Student: I'd like to learn what makes an antibody suit this target, a transcriptional regulator from Bacteroidota, by following one design through a series of mutations. These are the sequences, with residues numbered sequentially along each chain.
Target: MGGESISQENLTGNTGIEKGYHCPGHDTLKLLAAKWNPLIFRMVYERPVRFSEMLRKLPGSNRQSLAVALKELEHAGMLHRVTVKLKPLHVEYTLTEKGSAMIEVYRQVYKADKLDKNAS
Starting design, an Fv with a heavy chain (HC) and a light chain (LC): VH: EVQLVESGGGLVQPGRSLRLSCTTSGFTFGRFDMSWFRQAPGKGLEWVGFIRGKAKGSTAEYAAFVKGRFTISRDDSRSIAYLQMTSLKPEDTAVYYCSRFSVPEGSWLYWGQGTLVTVSS VL: DILMTQTPLSLSVTPGQPASISCKSSQSLVKSNGETSLYWYLQKPGQSPQLLIYEAIFRASGVPERFSGSGSGTDFTLKIRRVEAEDVGVYYCMQGFQTSLTFGQGTKVEIK

Structure prediction before any mutation:
Amino acid sequence: MGGESISQENLTGNTGIEKGYHCPGHDTLKLLAAKWNPLIFRMVYERPVRFSEMLRKLPGSNRQSLAVALKELEHAGMLHRVTVKLKPLHVEYTLTEKGSAMIEVYRQVYKADKLDKNAS
Amino acid sequence: EVQLVESGGGLVQPGRSLRLSCTTSGFTFGRFDMSWFRQAPGKGLEWVGFIRGKAKGSTAEYAAFVKGRFTISRDDSRSIAYLQMTSLKPEDTAVYYCSRFSVPEGSWLYWGQGTLVTVSS
Amino acid sequence: DILMTQTPLSLSVTPGQPASISCKSSQSLVKSNGETSLYWYLQKPGQSPQLLIYEAIFRASGVPERFSGSGSGTDFTLKIRRVEAEDVGVYYCMQGFQTSLTFGQGTKVEIK
């Protein structure tokens, strides 16, 4: 009893397969859109910045939410947390090469958002 | 806060030399391109030259009118840019501005207040 | 070098009235990535230049909405919808397309 094998996995549909469209860079886009992150990038672009300075300059922020945002940015490889000295403790955040590349992403988003307002 | 302060201007005779300094603070100096501009009294703005940041090799470019007479340099450890001017002419009389590039704007966003150079006998 | 030609060179405006400044480049300022390397600066009396408009149409931070830039290629316009006393000064267009940066001649705006 010969015959062709007819075993074929279902390669389409939703069962056991990720839902819908895959967007390259999805996790990065979510991170860049987080509430304080555009302003954090703008500050750190210029120079290393301390946590306390960010807290002062981001009205409506609090220690807990800012600390979470900075940890997420560090984990994603966007920032370095640098210990400048230990006594007294002085820690600064600097922009990585990956983080520096995000400045252009923010710039392009801003430019795209403004196109309709300037078309008249 | 980004700050740029030009110094070293003054009265100088034709044919002499003068070095201008642009002392900076509030940013990681070595990362950024720096430019010199000038403005003759009652005249328009004119680009003199710029020097690239450290990652781009700190190379300099000059306007055609200053080629061979001016040299732009930078000291990243002191956060200072320089304009060395030689063989000065009366037409070099101007207020000299330094400026820092800003990638988000794609342009020279930050300017110092300028230093006056007067070339006269 | 790219020649930048501004018109008019001088402009007297009644407060609250519109003003328009033209800048024309001797070649296209559109880069291969689609960006237009045209910039508008204002120099108020006794002050250093300040950036108003970057890439032909985008207002720099803190610039009032009454300022707008338009144009593409070689022909550009800066408009002030309602001129205020603080808008007096000299307006320059600048190209950043080439390494050798060049400015227009400037347009002096005065209140009459």
How does the starting design sit?

Tutor: First, a caution: the structures and effects I describe are what a structure prediction model expects, and real binding may differ. In the model, HC covers one side of the site. HC Arg100 forms a salt bridge with target Glu46, and HC Glu105 forms one with target Arg42. HC Val103 and Pro104 pack on target Tyr45 and Ile103, and HC Phe32 also rests on Tyr45. LC faces a positively charged stretch: its Glu35 and Glu55 both pair with target Arg107 and Lys111, while its Phe58 lies against Lys111 and Lys114.

Student: Step 1 combines HC F27W/P104E with LC Y54R/F58L. What happens?

Tutor: Together, these mutations are predicted to impair binding, so the starting design remains the parent. In the parent, HC Pro104 packs on target Tyr45 and Ile103, and LC Phe58 covers Lys111 and Lys114. HC Phe27 and LC Tyr54 make only slight contact, with Glu46 and Arg47 and with Tyr110 respectively. The model finds no reliable pose for the variant, so its new contacts can't be read. One plausible factor is that a charged Glu at HC 104 suits the Tyr45 and Ile103 surface poorly, but four mutations moved at once and none can be singled out.

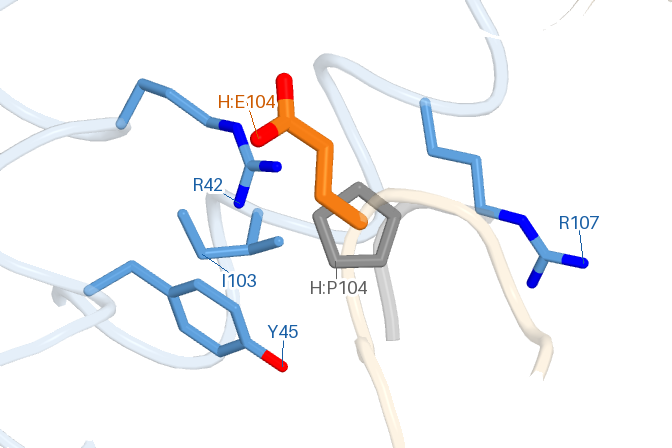
HC P104E, with the old side chain in gray, the new one in orange and target Arg42, Tyr45, Ile103 and Arg107 in blue, the variant being laid onto the earlier design's pose. In every panel, a dashed line is a polar contact in that particular model; the description keeps to bonds found in a majority of the models.

Student: Step 2 goes back to that parent and changes two neighbors in CDR-H3, HC V103R/P104F. Does it help?

Tutor: The pair is computed to be favorable, and both mutations carry forward into a new parent. HC Val103 had packed on target Tyr45 and Ile103; Arg103 instead forms a salt bridge with target Glu104. HC Phe104 keeps Pro104's packing on Tyr45 and Ile103 and extends it to Arg42 and Tyr110. LC also gains contacts with target Lys114 and Leu115. A likely reason is that a large aromatic side chain covers more of this surface than proline does, though the pair doesn't show how much each mutation contributes.

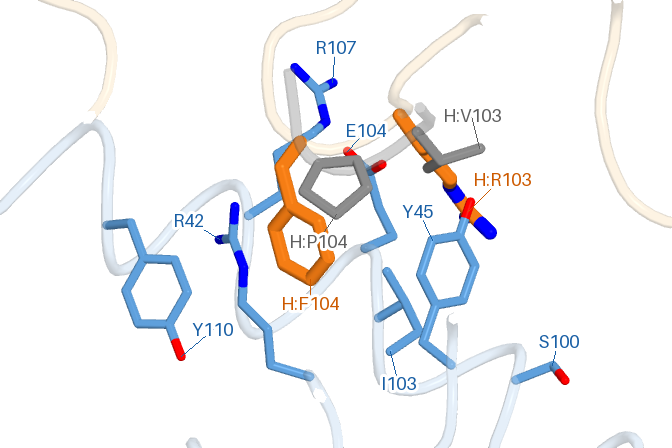
HC V103R/P104F, shown with target Arg42, Tyr45, Ser100, Ile103, Glu104, Arg107 and Tyr110.

Student: Step 3 is a single mutation in CDR-H1, HC G30S. What does the added hydroxyl do?

Tutor: It is predicted to leave binding about the same, so the parent stays as it was. Neither Gly30 nor Ser30 holds a steady contact with the target. A small polar side chain that meets nothing probably has little to offer or to spoil.

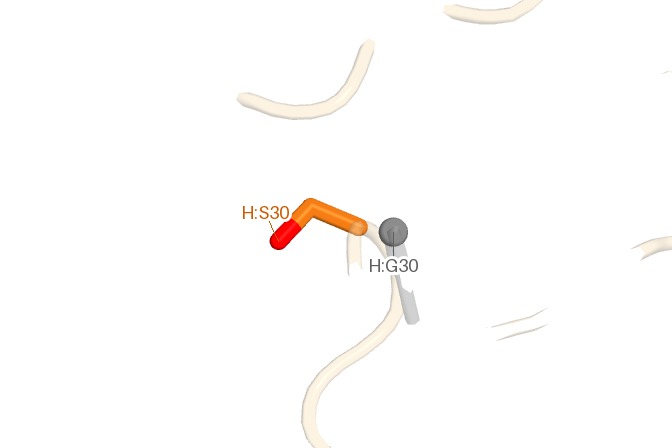
HC G30S, with no target residue close enough to be drawn.

Student: Step 4 changes HC R31E/R100K/F104D and LC I57N. How does that group fare?

Tutor: Binding is predicted to be impaired severely, and none of the four is kept. In the parent, HC Arg31 packs on target Tyr45 and hydrogen-bonds to its backbone, HC Arg100 holds the salt bridge with Glu46, and HC Phe104 packs on Arg42, Tyr45, Ile103 and Tyr110. LC Ile57 only grazes Leu115 and Asn118. The variant has no dependable pose, so what replaces these contacts is unknown. The small, charged Asp104 probably can't stand in for Phe104's broad packing, but the group doesn't isolate it.

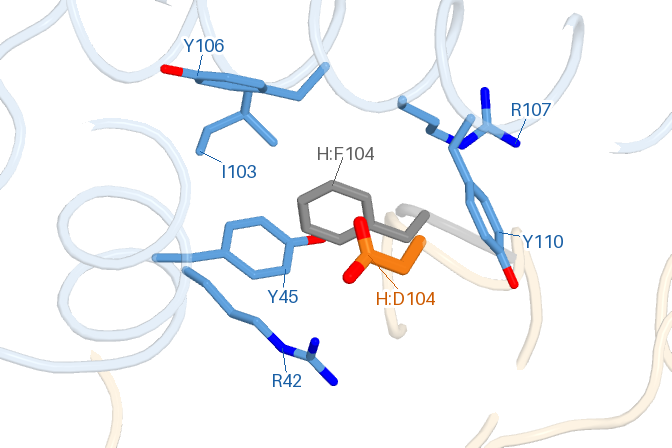
HC F104D, shown with target Arg42, Tyr45, Ile103, Tyr106, Arg107 and Tyr110.

Student: In step 5 only one residue changes, HC F101K in CDR-H3. Is swapping an aromatic for a charge a good trade here?

Tutor: Yes, this mutation is computed to be favorable, and Lys101 joins the parent. HC Phe101 had no steady target contact, and Lys101 itself only brushes target Glu46. Around it, though, HC Arg100 gains a hydrogen bond to Glu46's backbone, HC Ser102 gains one to Glu46, and HC Val2 now packs on Arg47. There are losses too: HC Thr28's backbone bond with Glu46, HC Phe32's packing on Tyr45 and HC Phe104's packing on Arg42. A positive charge near acidic Glu46 is a reasonable explanation for the gain.

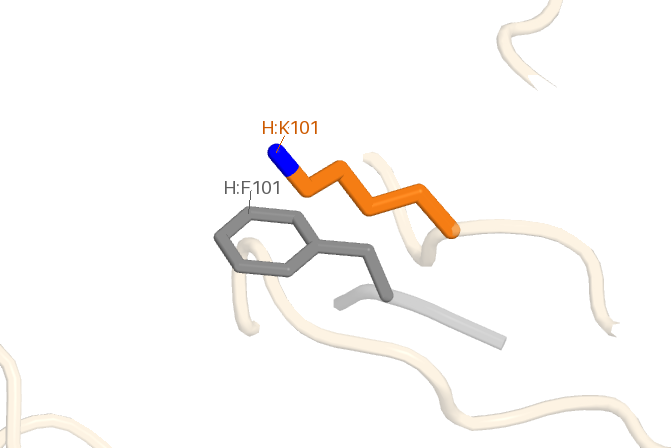
HC F101K, with no target residue close enough to be drawn.

Student: Step 6 joins HC Y110W with LC Y54W/I57P/G96S. What is the verdict?

Tutor: As a group they are predicted to improve binding, and all four are carried forward. HC Trp110 packs on target Glu46 just as Tyr110 did. LC Trp54 packs on target Tyr110 and Lys111, where Tyr54 had only skimmed Arg107 and Tyr110. LC Pro57 gives up Ile57's faint touch on Leu115 and Asn118, and LC position 96 has no steady contact before or after. HC Phe104 now also reaches Tyr106, and LC Phe58 reaches Tyr110. The larger aromatic at LC 54 may help by covering more surface, but no step tests it alone.

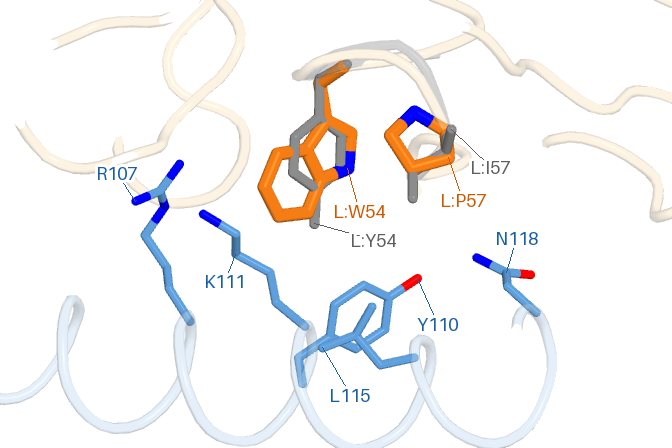
LC Y54W/I57P, shown with target Arg107, Tyr110, Lys111, Leu115 and Asn118.

Student: Step 7 brings HC R103L/F104M/E105T and LC F58S. Could smaller side chains manage the same job?

Tutor: Apparently not: the combination is computed to be strongly unfavorable, and the parent is unchanged. HC Leu103 keeps the backbone bond to target Glu46 and the packing on Ile103, but loses Arg103's hydrogen bond to Ser100. HC Met104 still packs on Tyr45, Arg107 and Tyr110, but no longer on Tyr106. HC Thr105 removes a Glu that sat near like-charged Glu46. LC Ser58 merely touches Tyr110, where Phe58 had packed on Tyr110, Lys111 and Lys114. The shared weakness may be reduced side-chain coverage, with the blame undivided among the four.

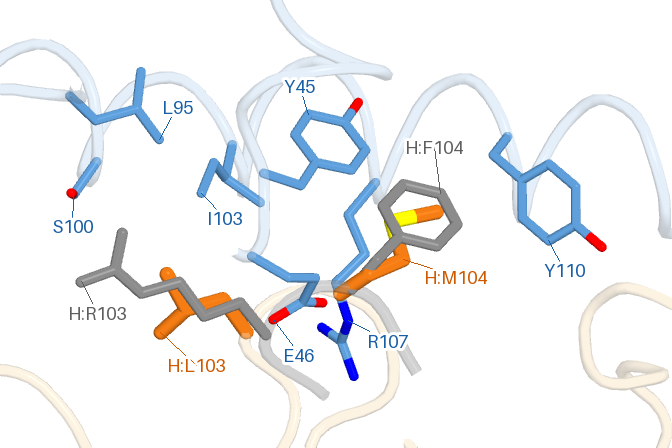
HC R103L/F104M, shown with target Tyr45, Glu46, Leu95, Ser100, Ile103, Arg107 and Tyr110.

Student: Step 8 pairs HC F104L with LC E35R. What does the model say?

Tutor: It predicts a large loss of binding, so neither mutation is kept. HC Leu104 retains its backbone bonds to target Glu46 and Arg107, but of Phe104's packing only the part on Tyr45 remains. On LC, Glu35 had formed salt bridges with Arg107 and Lys111; Arg35 faces those same residues with a matching positive charge. That repulsion is a plausible contributor, but the pair can't separate it from the change at HC 104.

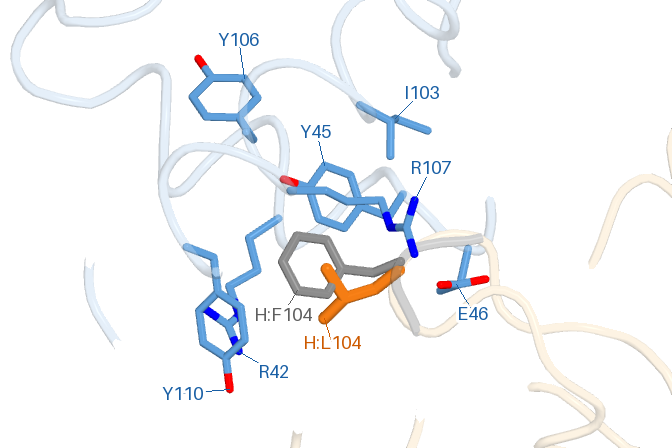
HC F104L, shown with target Arg42, Tyr45, Glu46, Ile103, Tyr106, Arg107 and Tyr110.

Student: Step 9 has HC F104L again, now with LC E55L. Does the different partner matter?

Tutor: This pair, too, is predicted to impair binding greatly, and the parent stands. HC Leu104 again packs only on target Tyr45. LC Leu55 packs on Lys111 but loses Glu55's salt bridges with Arg107 and Lys111, as expected when an uncharged side chain replaces an acid. HC Arg103 gains contacts with Tyr45 and Glu46, which evidently don't compensate. F104L is common to both losing pairs, which makes it suspect, but each time an LC acid was lost as well.

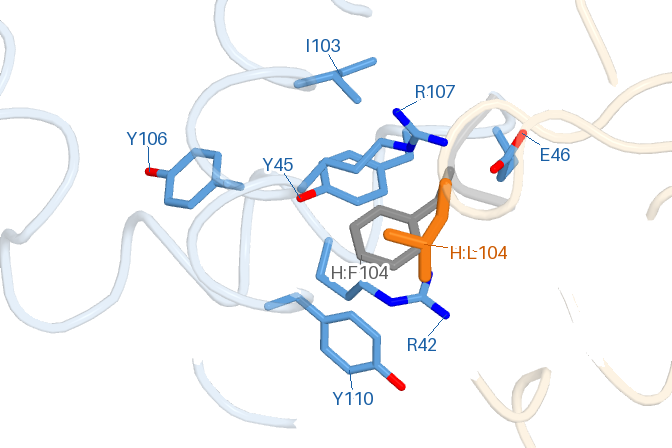
HC F104L from the pair with LC E55L, shown with target Arg42, Tyr45, Glu46, Ile103, Tyr106, Arg107 and Tyr110.

Student: Step 10 returns to CDR-H1 with HC T28I/F32N. What should I expect there?

Tutor: Essentially no change in predicted binding, so the parent keeps Thr28 and Phe32. HC Ile28 packs on target Pro48 and Thr94, where Thr28 had only touched Pro48. HC Asn32 drops Phe32's slight touch on Glu46. HC Arg103 also picks up contacts with Tyr45 and Glu46. The contacts don't explain why these additions bring no overall benefit.

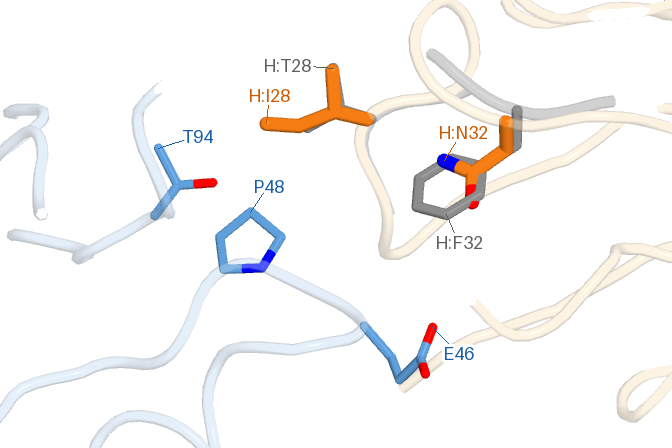
HC T28I/F32N, shown with target Glu46, Pro48 and Thr94.

Student: Step 11 is LC S61R alone, in CDR-L2. Does a long, charged side chain find something to do?

Tutor: It finds a partner, yet binding is computed to be about the same, and Ser61 stays. Ser61 barely reaches target Arg42, while Arg61 forms a salt bridge with target Glu46. HC Arg100 already pairs with that Glu, so a second positive partner may add little.

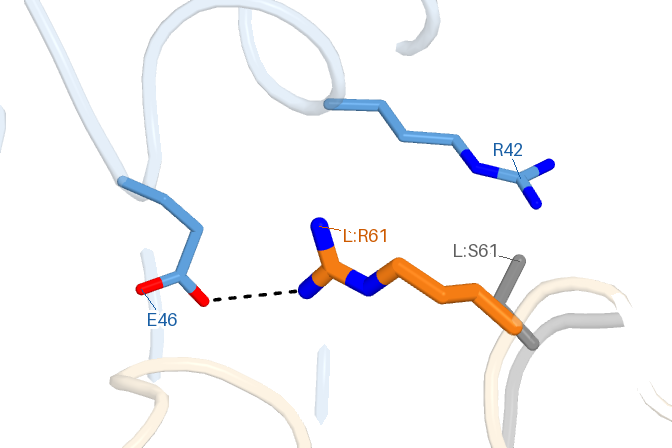
LC S61R, shown with target Arg42 and Glu46.

Student: Step 12 is HC R103V, which puts the starting residue back at that position. Does the rest of the improved design make up for it?

Tutor: No, the reversion is predicted to impair binding, and Arg103 remains. HC Val103 keeps the backbone bond to target Glu46 and packs on Glu46 and Ile103, but it can't replace Arg103's hydrogen bond to Ser100. HC Arg31's bond to the backbone of Leu95 disappears as well. Because this mutation stands alone, it shows that the model prefers Arg to Val here in this parent, probably because valine has no polar group to offer Ser100.

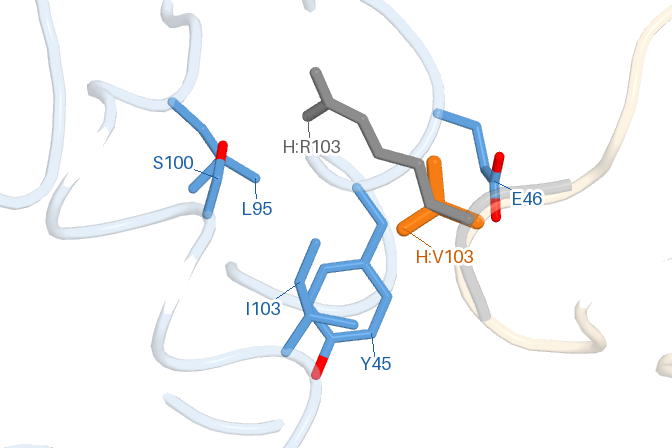
HC R103V, shown with target Tyr45, Glu46, Leu95, Ser100 and Ile103.

Student: Step 13 changes HC F104Y/E105K/W110Y and LC F58Q. Tyrosine is still aromatic, so is HC 104 safe this time?

Tutor: The group is computed to be highly unfavorable, and nothing from it is kept. The parent's HC Phe104 packs on target Tyr45, Tyr106, Arg107 and Tyr110, HC Trp110 packs on Glu46, and LC Phe58 covers Tyr110, Lys111 and Lys114. HC Glu105 lies near like-charged Glu46. With no trustworthy pose for the variant, the new contacts are unknown. Polar Gln at LC 58 may cover that surface less well than Phe, but the result doesn't tell us whether Tyr104 alone would be tolerated.

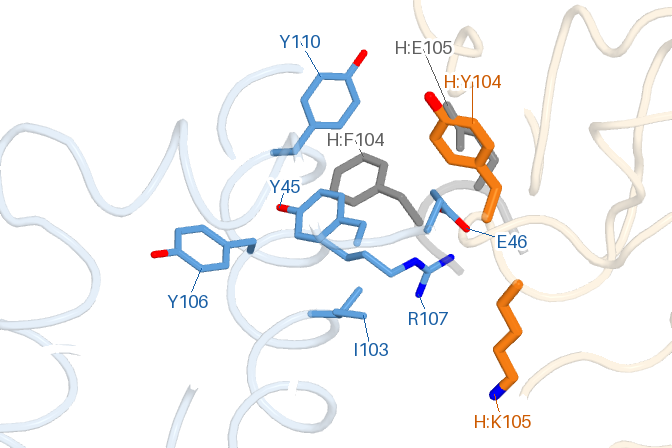
HC F104Y/E105K, shown with target Tyr45, Glu46, Ile103, Tyr106, Arg107 and Tyr110, the variant being laid onto the earlier design's pose.

Student: Step 14 spreads across HC G26A/F27L/F32N and LC P57S. Most of that is CDR-H1; does it matter?

Tutor: This set is predicted to impair binding, so the parent is retained. HC Gly26 and Phe27 had brushed the target around Glu46, Arg47 and Pro48. Ala26 holds no steady contact, and Leu27 only touches Glu92. HC Asn32 grazes Glu46 much as Phe32 did, and LC Ser57 just reaches Asn118. More notably, HC Arg100 loses its salt bridge with Glu46. Losing that charge pairing could account for the decline, though which mutation causes it is unclear.

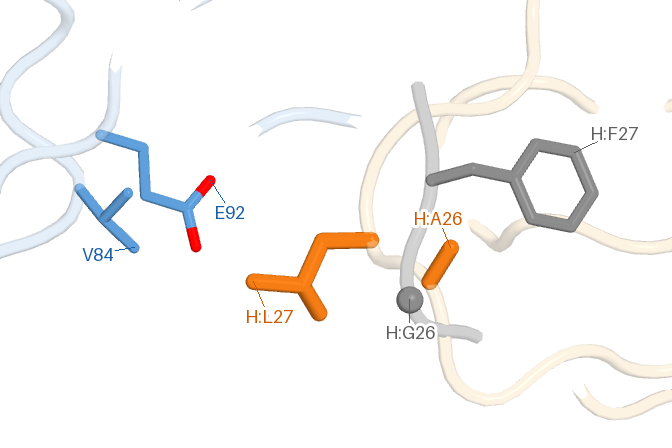
HC G26A/F27L, shown with target Val84 and Glu92, the old binder being laid onto the new pose.

Student: Step 15 couples HC S102N with LC E55W. Can tryptophan's packing make up for a lost acid?

Tutor: Not in this pair, which is computed to be strongly unfavorable and leaves the parent in place. HC Asn102 loses Ser102's hydrogen bond to target Glu46. LC Trp55 packs on Lys111 and Lys114 but gives up Glu55's salt bridges with Arg107 and Lys111. The whole pose shifts, and HC Val2, Arg100 and Arg103 each lose a contact. Charge pairing probably suits this basic stretch better than packing alone, though the HC mutation clouds the comparison.

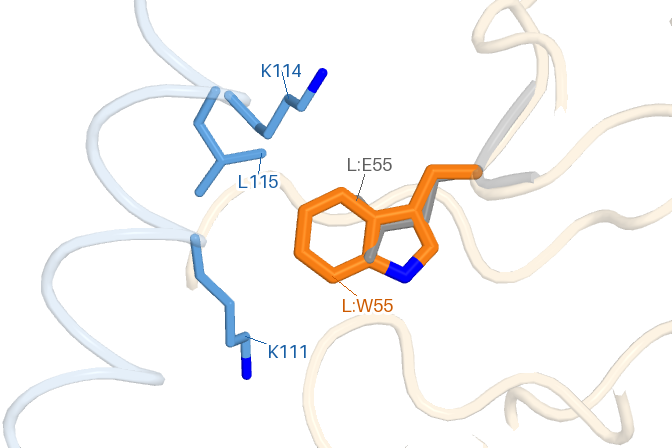
LC E55W, shown with target Lys111, Lys114 and Leu115, the old binder being laid onto the new pose.

Student: So which design stands at the end?

Tutor: The parent set at step 6. It carries HC F101K/V103R/P104F/Y110W and LC Y54W/I57P/G96S, and it is predicted to bind far better than the starting design, with a confidently modelled interface.
Final design: VH: EVQLVESGGGLVQPGRSLRLSCTTSGFTFGRFDMSWFRQAPGKGLEWVGFIRGKAKGSTAEYAAFVKGRFTISRDDSRSIAYLQMTSLKPEDTAVYYCSRKSRFEGSWLWWGQGTLVTVSS VL: DILMTQTPLSLSVTPGQPASISCKSSQSLVKSNGETSLYWYLQKPGQSPQLLIWEAPFRASGVPERFSGSGSGTDFTLKIRRVEAEDVGVYYCMQSFQTSLTFGQGTKVEIK

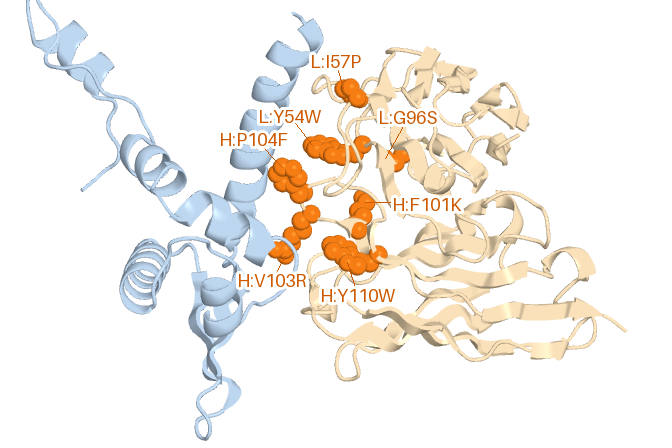
The whole final complex, with the target in pale blue, the binder in pale orange and the side chains that differ from the start as orange spheres.

Student: What does this target want from a binder?

Tutor: The predictions favor three things. The first is a broad aromatic at HC 104, over target Tyr45, Tyr106, Arg107 and Tyr110. Phe is the best found there; Glu, Asp, Met, Leu and Tyr all appear in losing groups, though never alone. LC Phe58 follows the same pattern, since Leu, Ser and Gln each came with a loss in mixed company. Trp at LC 54 and HC 110 arrived in a favorable group, so their separate value is unproven.

The second is positive or polar side chains around target Glu46 and Ser100. Lys at HC 101 and Arg at HC 103 have the clearest support, because single mutations tested them. HC Arg100 and Ser102 also reach Glu46, and are best left alone.

The third is acids facing target Arg107 and Lys111. LC Glu35 and Glu55 fill that role, and every group that replaced either one fared much worse, so avoid a positive charge at LC 35 and be wary of trading the acid at LC 55 for a nonpolar side chain.

Other positions look forgiving: HC G30S, HC T28I/F32N and LC S61R changed little, and the last of these shows that a new salt bridge needn't bring a gain. HC Glu105 remains an open question. It sits near like-charged Glu46, yet Thr and Lys were tried there only within losing groups.